# Side-chain replacements in an antibody Fv against a MoaD/ThiS family protein

The target, a MoaD/ThiS family protein from Chitinophagaceae: MDITVLFFGQLAELADTNETVFQSVIDTDALKIQLQQKYPPFADAAYIIAVNKIVTDQNIPLFNGATVALLPPFSGG

The starting Fv: VH: EVQLVESGGGLVQPGGSLRLSCAASGYTKSVYWMHWVRQAPGKGLEWVGYNNPNNGYTNYNEKFKGRFTISSDKSKNTAYLQMNSLRAEDTAVYYCSREIYWGGSAYWGQGTLVTVSS VL: DIQMTQSPSSLSASVGDRVTITCRASQAIYDFLAWYQQKPGKAPKLLIYSASTLHTGVPSRFSGSGSGTDFTLTISSLQPEDFATYYCQEYLSGDDTFGQGTKVEIK

In silico complex, binder last:
Amino acid sequence: MDITVLFFGQLAELADTNETVFQSVIDTDALKIQLQQKYPPFADAAYIIAVNKIVTDQNIPLFNGATVALLPPFSGG
Amino acid sequence: EVQLVESGGGLVQPGGSLRLSCAASGYTKSVYWMHWVRQAPGKGLEWVGYNNPNNGYTNYNEKFKGRFTISSDKSKNTAYLQMNSLRAEDTAVYYCSREIYWGGSAYWGQGTLVTVSS
Amino acid sequence: DIQMTQSPSSLSASVGDRVTITCRASQAIYDFLAWYQQKPGKAPKLLIYSASTLHTGVPSRFSGSGSGTDFTLTISSLQPEDFATYYCQEYLSGDDTFGQGTKVEIK
């Protein structure tokens, strides 16, 4: 099961890439754990998750081929 | 150089069905979505839905759920829009478009006209 | 659902004028806003994506600004070939939404 992760804004600099692939990721909580394991600076980074173009703040399941965008937080103005 | 060509439009009676095709050519390895967008005569653009050809994810404008089905055939590089129970208000030019790397829809076909009339 | 409110619905301007078109999202879409130009009988053409990034080949007189909910397309010096209808689109939500369009008439 492959999940494509796209990094936007300063998150791409933290990851030193614009995209990567994760395997065996069942939900967004598991993704968060694998992100900080693969990219240690993400343990302290703030980011927003969008799955298949939908922003979520809850744990949701991930299916094979899902695209996940990591977005810098928006301050509102 | 991605090129998109819609086909399958034509005249159909109310209650009928029609299948539109969007043939894609050109080479890509990026994350992308294939969208269907329609435009009634003299009106604005209306999003119909999208399909991710790599994983089969499909999402629809709620207005069309149940009547329209979006699918793809990777072996033919072709996306499809199946339209059922057509009504006069479905008369429009139907475009397919390709969104790459969350960068908006950079590639559009020329559209195919669907006319629903007695 | 995210609603996109575009204004004005139409405008008339002369060659050389600075034209601004605005688009407002009902909730934050970050920078996931695109602007399209459409001429009669043609498919839409991408002008700007990510709110402010010019698509390849688009003249530099076009610019986009804004973030979050309020966005602006600017044409710094209107040319005869710029008469068209312009649409904004949010492409972050799973239910992509176009603005209603702005018709720009030259005269």

The site combines strand residues (Thr4, Leu6, Phe8, Glu19, Ile48, Ala50, Thr67, Ala69, Leu71) with loop residues (Asn18, Asn52 to Val55, Phe63 to Ala66, Pro72 to Phe74). Target residues have no prefix, while H: and L: mark the binder's heavy and light chains, each numbered sequentially rather than by an antibody scheme.

All structures and binding effects here are computed, not measured. Each design makes one replacement in the working design, the best so far. At first that is the starting Fv, which the modelling cannot place reliably on the target.

## Design 1: L:Tyr30Leu

L:Tyr30, in CDR-L1, has no known partner as yet. Does an aliphatic leucine send predicted binding up, down, or leave it flat?

Prediction: Flat. The placement remains uncertain, and the working design stays.

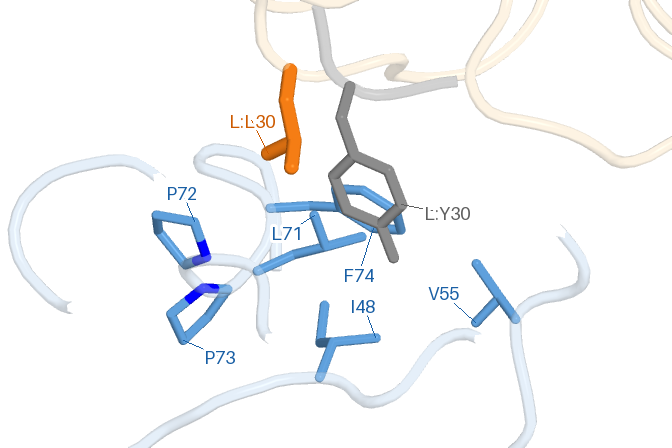
L:Tyr30Leu near target Ile48, Val55, Leu71 and Phe74, with the old side chain gray, the new one orange and the target's residues blue. In every panel, a dashed line is a polar contact in that particular model; the description keeps to bonds found in a majority of the models.

## Design 2: L:Tyr91Phe

L:Tyr91, in CDR-L3, likewise has no assigned contacts. Phenylalanine removes only its hydroxyl. What is the call: keep, cut, or indifferent?

Prediction: Indifferent; binding is flat. The Fv still finds no reliable position, and tyrosine remains.

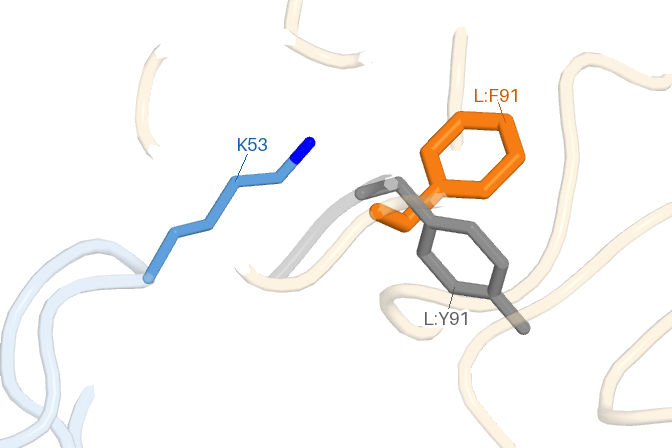
L:Tyr91Phe near target Lys53.

## Design 3: L:Tyr30Ile

Here the CDR-L1 tyrosine, its partners still unknown, becomes a beta-branched isoleucine. Does this impair modelled binding?

Prediction: No; binding is left about as it was. Neither aliphatic side chain settles the complex, so the working design is unchanged.

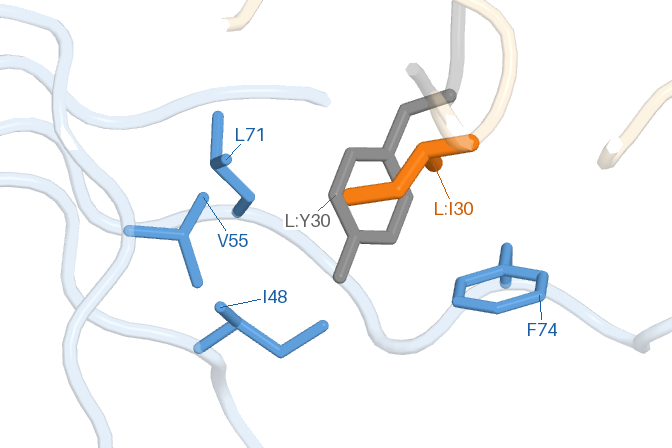
L:Tyr30Ile near target Ile48, Val55, Leu71 and Phe74.

## Design 4: H:Glu99Tyr

H:Glu99 is an acidic CDR-H3 residue with no established contacts. Does a neutral aromatic ring here reduce predicted affinity?

Prediction: Yes, affinity seems to decrease, and glutamate stays. The lost charge or added bulk may matter, but neither version is placed well enough to tell.

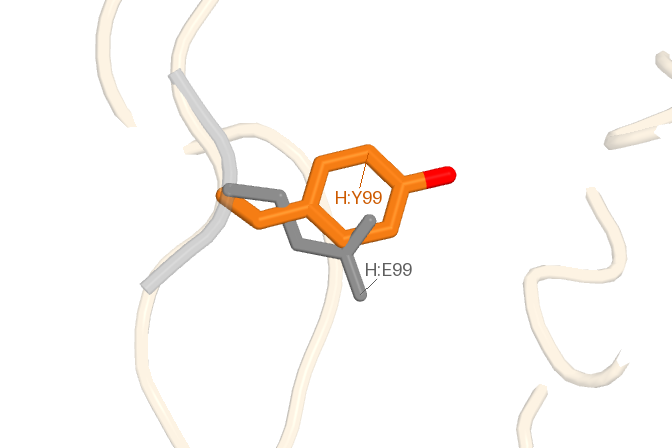
H:Glu99Tyr, with the old binder laid onto the new pose and no target residue close enough to draw.

## Design 5: H:Trp102Ala

Alanine strips the indole from H:Trp102, another CDR-H3 residue without defined partners. Is the result expected to be a worse binder than the working design?

Prediction: Yes, it binds worse, so tryptophan is retained. The large nonpolar surface may be useful, though no dependable contacts show how.

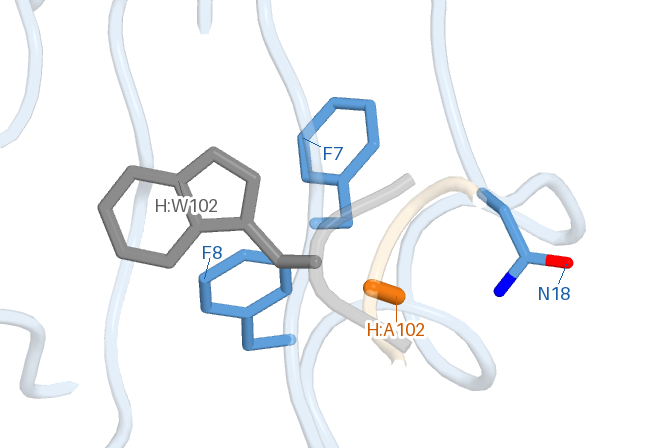
H:Trp102Ala near target Phe7, Phe8 and Asn18, with the old binder laid onto the new pose.

## Design 6: H:Tyr101Trp

H:Tyr101, also in CDR-H3, has no settled contacts. True or false: enlarging its ring to tryptophan would cost some predicted binding.

Prediction: False; binding is retained at about the same level. The larger aromatic leaves the placement unresolved and is not adopted.

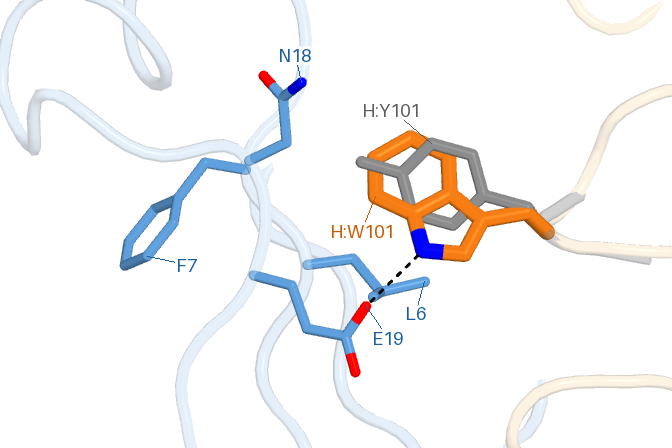
H:Tyr101Trp near target Leu6, Phe7, Asn18 and Glu19.

## Design 7: H:Tyr101Lys

The same tyrosine, still without clear partners, gives way to a flexible, positively charged lysine. Is predicted binding up, down, or flat?

Prediction: Up, by a large margin, and this becomes the working design. The Fv now adopts a credible pose. H:Lys101 lies against Glu19, forms a salt bridge with it and hydrogen bonds to Asn18. A charge pair that neither aromatic can make probably helps anchor the loop.

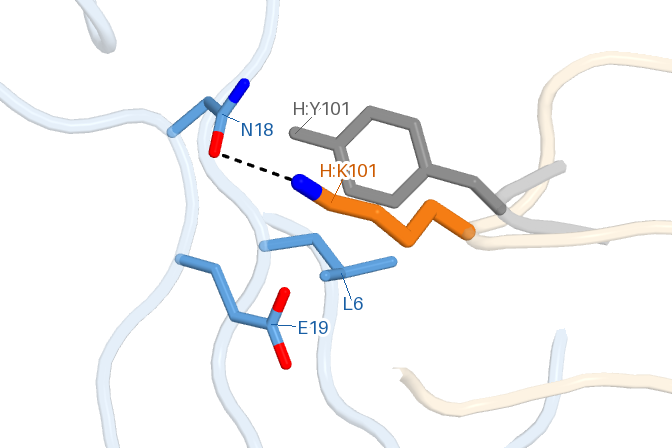
H:Tyr101Lys with target Leu6, Asn18 and Glu19.

## Design 8: H:Asn55Asp

H:Asn55, in CDR-H2, rests against Gly65 and hydrogen bonds to its backbone and to target Asn52. Aspartate has a similar shape but a negative charge. Keep, cut, or indifferent?

Prediction: Keep; binding improves greatly, and the working design takes the aspartate. H:Asp55 holds on to Asn52 and touches Gly65 and Ala66, though the backbone hydrogen bond goes. H:Trp33 now meets and hydrogen bonds to Asn52, and H:Tyr50 bonds to that residue's backbone, while H:Lys101 loses its close packing with Glu19. The gain may come from this fuller network around Asn52.

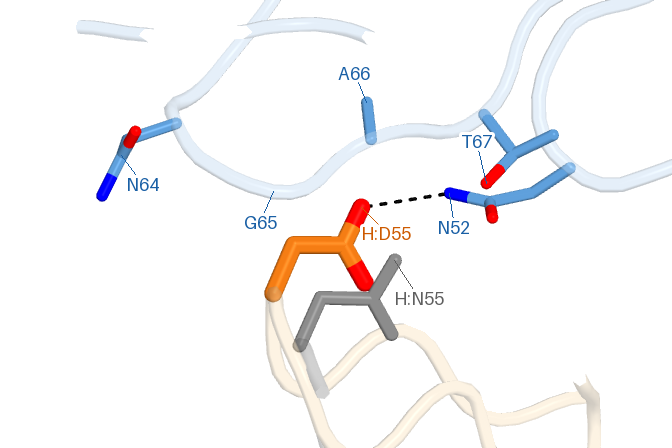
H:Asn55Asp with target Asn52, Gly65, Ala66 and Thr67.

## Design 9: H:Asn54Ser

H:Asn54, next door in CDR-H2, lies against Gly65. Does shortening it to serine impair modelled binding?

Prediction: No; binding is left intact. Serine touches Gly65 too, suggesting that this contact needs no amide. The working design keeps asparagine.

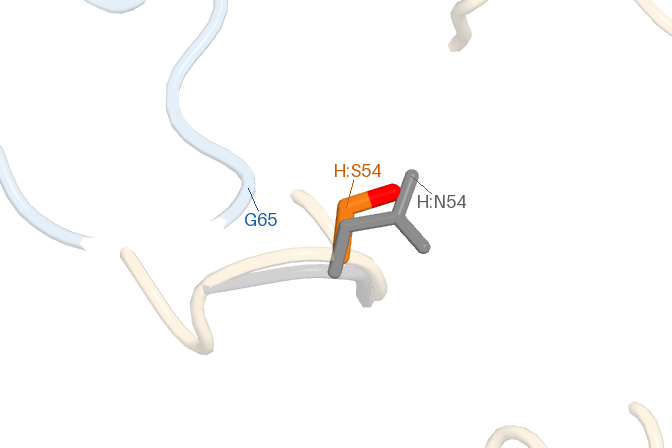
H:Asn54Ser beside target Gly65.

## Design 10: H:Asp55Leu

H:Asp55 hydrogen bonds to Asn52 and contacts Gly65 and Ala66. Leucine is similarly branched but nonpolar. Does it reduce predicted affinity?

Prediction: Yes, affinity seems to fall sharply, and aspartate stays. Leucine meets Asn52 and Phe63 without a hydrogen bond, and the Fv shifts. H:Val31 leaves Thr4, Leu6 and Thr67 for Gly65, while H:Trp102 picks up Asn52 and Thr67. A polar group here, asparagine or better still aspartate, appears to help hold the Fv in register.

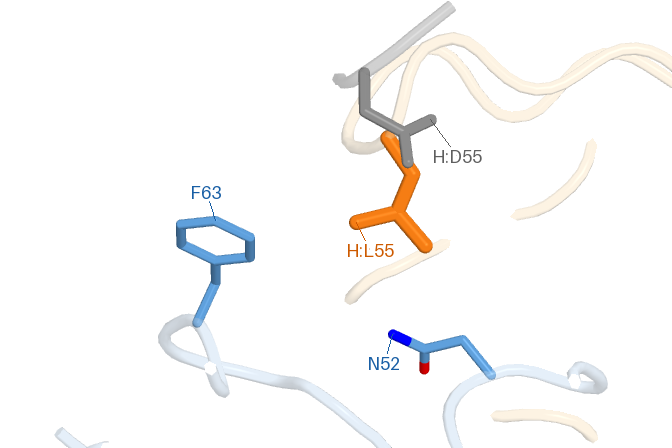
H:Asp55Leu with target Asn52 and Phe63, with the old binder laid onto the new pose.

## Design 11: H:Asn59Tyr

H:Asn59, in CDR-H2, only grazes Ile54. With a tyrosine here, is the Fv expected to bind worse than the working design?

Prediction: No, it binds about the same. The ring makes fuller contact with Ile54, but extra coverage of this hydrophobic residue seems to add little, and it is not carried forward.

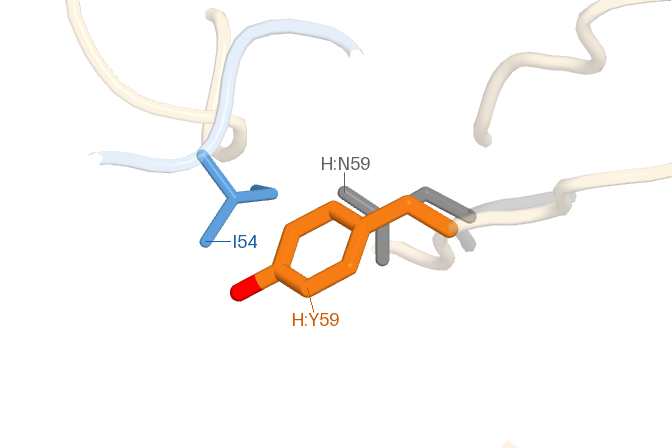
H:Asn59Tyr beside target Ile54.

## Design 12: H:Asn52Met

The binder's H:Asn52, in CDR-H2, hydrogen bonds to the target's Asn52 and to the Gly65 backbone. True or false: methionine would cost some predicted binding.

Prediction: True; much binding is lost, so asparagine remains. Methionine touches target Asn52 but makes neither hydrogen bond. H:Trp33 also loses its hold on Asn52, and H:Asp55 parts from Ala66. The small amide probably supports its neighbours' contacts as well as its own.

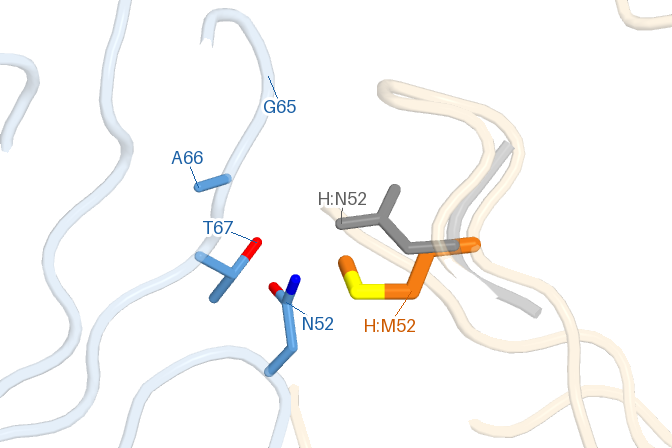
H:Asn52Met with target Asn52, Gly65, Ala66 and Thr67.

## Design 13: L:Tyr91Asp

In the current pose, L:Tyr91 just brushes Lys53. With an acidic aspartate in its place, is predicted binding up, down, or flat?

Prediction: Flat, and tyrosine stays. Aspartate forms a salt bridge with Lys53, but the cost of shedding water from the charges may offset the attraction. A new salt bridge is no guarantee of a gain.

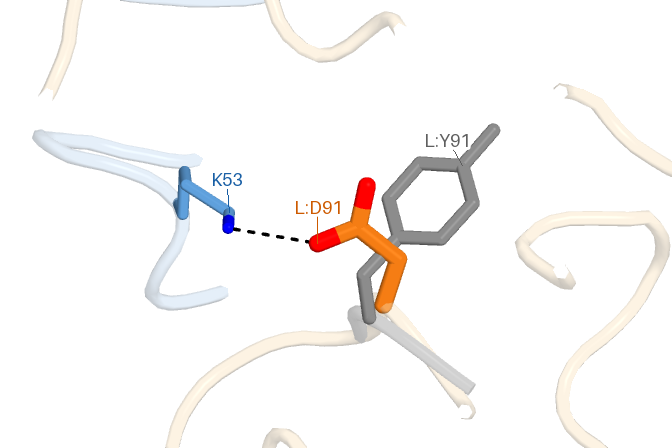
L:Tyr91Asp beside target Lys53.

## Design 14: L:Leu92Phe

L:Leu92, in CDR-L3, makes only a glancing contact with Lys53. Phenylalanine is larger and flatter. Keep, cut, or indifferent?

Prediction: Keep; binding improves, and this is the new working design. The ring settles against Val55. L:Ser93 gains contact with Val55 and a hydrogen bond to its backbone, and H:Glu99 moves against Lys53. Covering the nonpolar valine plausibly seats CDR-L3 more snugly.

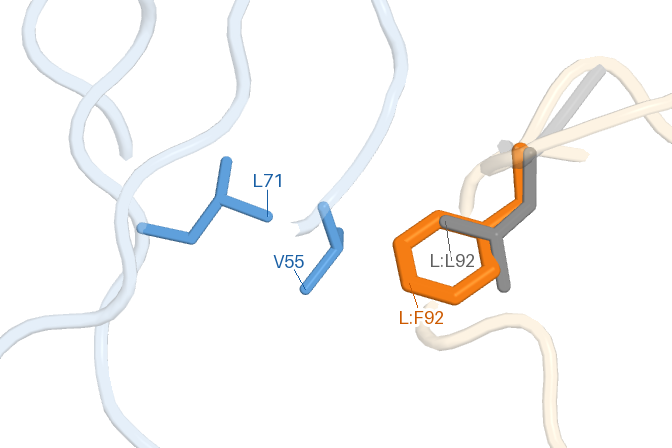
L:Leu92Phe with target Val55 and Leu71.

## Design 15: H:Asp55Leu

This replacement returns with L:Phe92 in place. H:Asp55 still hydrogen bonds to Asn52 and touches Gly65 and Ala66. Does leucine impair modelled binding in this setting?

Prediction: Yes, binding is severely impaired, and aspartate is retained. Leucine rests against Asn52 and Gly65 with no hydrogen bond. H:Trp33 lets go of Asn52 and H:Val31 of Thr67, although L:Tyr30 gains Ile48. The repeated loss suggests that this target loop needs a polar partner here.

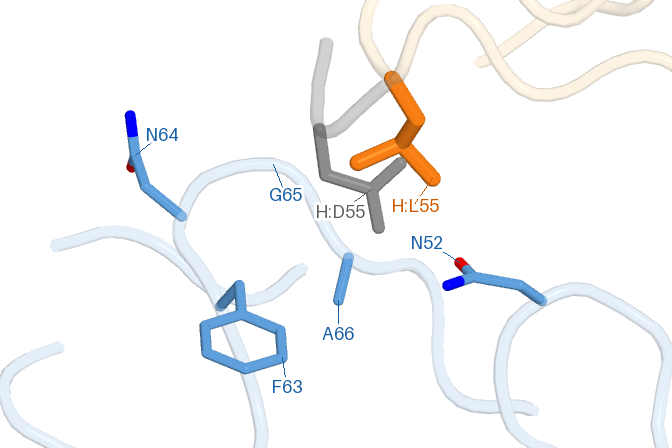
H:Asp55Leu with target Asn52, Phe63, Gly65 and Ala66.

## Design 16: H:Lys101Arg

H:Lys101 now lies along Leu6 and forms a salt bridge with Glu19. Arginine offers the same charge on a broader head. Does it reduce predicted affinity?

Prediction: No, affinity seems steady, and lysine stays. Arginine preserves both interactions, touches Asn18 and hydrogen bonds to its backbone. H:Ser30 also bonds to Glu19, and L:Phe32 reaches Phe74. These extras bring no clear gain, which suggests that the positive charge is what counts.

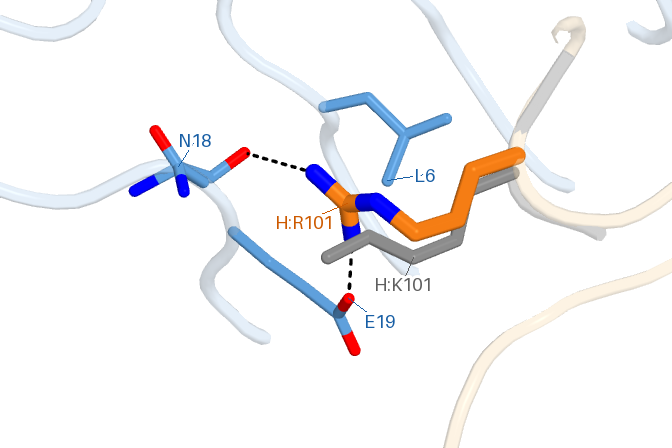
H:Lys101Arg with target Leu6, Asn18 and Glu19.

## Design 17: H:Asn54His

H:Asn54 still rests on Gly65. With a bulkier histidine, is the Fv expected to bind worse than the working design?

Prediction: No, it binds about the same, and asparagine remains. Histidine touches Gly65 just as asparagine and serine do, so the position seems tolerant of polar side chains of different sizes.

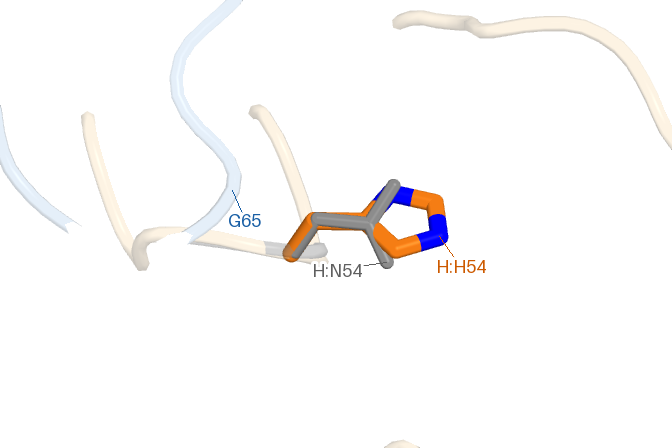
H:Asn54His beside target Gly65.

## Design 18: H:Tyr50Gly

H:Tyr50, in CDR-H2, hydrogen bonds to the backbone of target Asn52 and leans on Lys53. True or false: removing its side chain would cost some predicted binding.

Prediction: True, and the loss is large, so tyrosine stays. Glycine makes no lasting contact. H:Trp33 loses its hydrogen bond to Asn52 and its contact with Thr67, and H:Val31 leaves Leu6. The tyrosine probably both grips the target loop and braces CDR-H1.

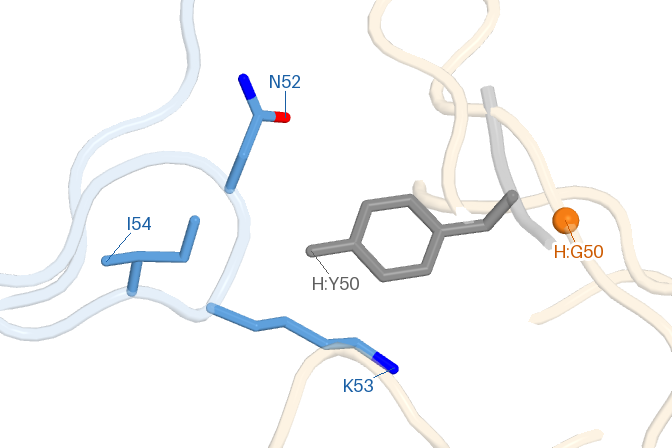
H:Tyr50Gly with target Asn52, Lys53 and Ile54.

## The overall best design

Design 14, carrying H:Tyr101Lys, H:Asn55Asp and L:Leu92Phe, is predicted to bind far better than the starting Fv and has a confidently modelled interface.

Its sequence: VH: EVQLVESGGGLVQPGGSLRLSCAASGYTKSVYWMHWVRQAPGKGLEWVGYNNPNDGYTNYNEKFKGRFTISSDKSKNTAYLQMNSLRAEDTAVYYCSREIKWGGSAYWGQGTLVTVSS VL: DIQMTQSPSSLSASVGDRVTITCRASQAIYDFLAWYQQKPGKAPKLLIYSASTLHTGVPSRFSGSGSGTDFTLTISSLQPEDFATYYCQEYFSGDDTFGQGTKVEIK

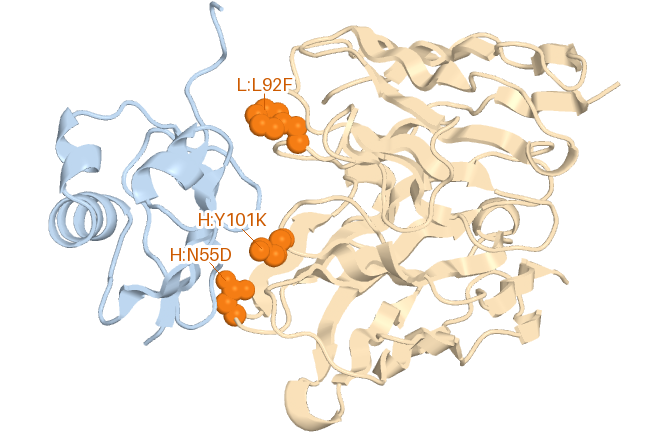
The whole final complex, with the target pale blue, the binder pale orange and the side chains that differ from the start as orange spheres.

## What this target wants from a binder

The predictions favor a hydrogen-bonding network around target Asn52 and Gly65, built from H:Asn52, H:Asp55, H:Tyr50 and H:Trp33. They also favor a long, positively charged side chain at H:101 facing Glu19, where lysine and arginine do about equally well. Target Lys53 pairs with the acidic H:Glu99 and L:Asp96.

The nonpolar surface is matched by hydrophobic side chains. H:Trp102 covers Phe8, Ala50, Ala69 and Leu71, and L:Phe92 does better than leucine by reaching Val55. H:Val31 meets Thr4, Leu6 and Thr67, L:Phe32 meets Phe8 and Leu71, and L:Tyr30 meets Leu71 and Phe74. Of these last three, only L:Tyr30 is varied, and only before the pose settles, so their importance is uncertain.

H:54, H:59 and L:91 tolerate the replacements tried but gain nothing from them. The predictions argue most strongly against nonpolar side chains at H:52 or H:55 and against removing the H:Tyr50 ring. They also disfavor trimming H:Trp102 to alanine or exchanging H:Glu99 for tyrosine, though both results come from an Fv without a settled pose.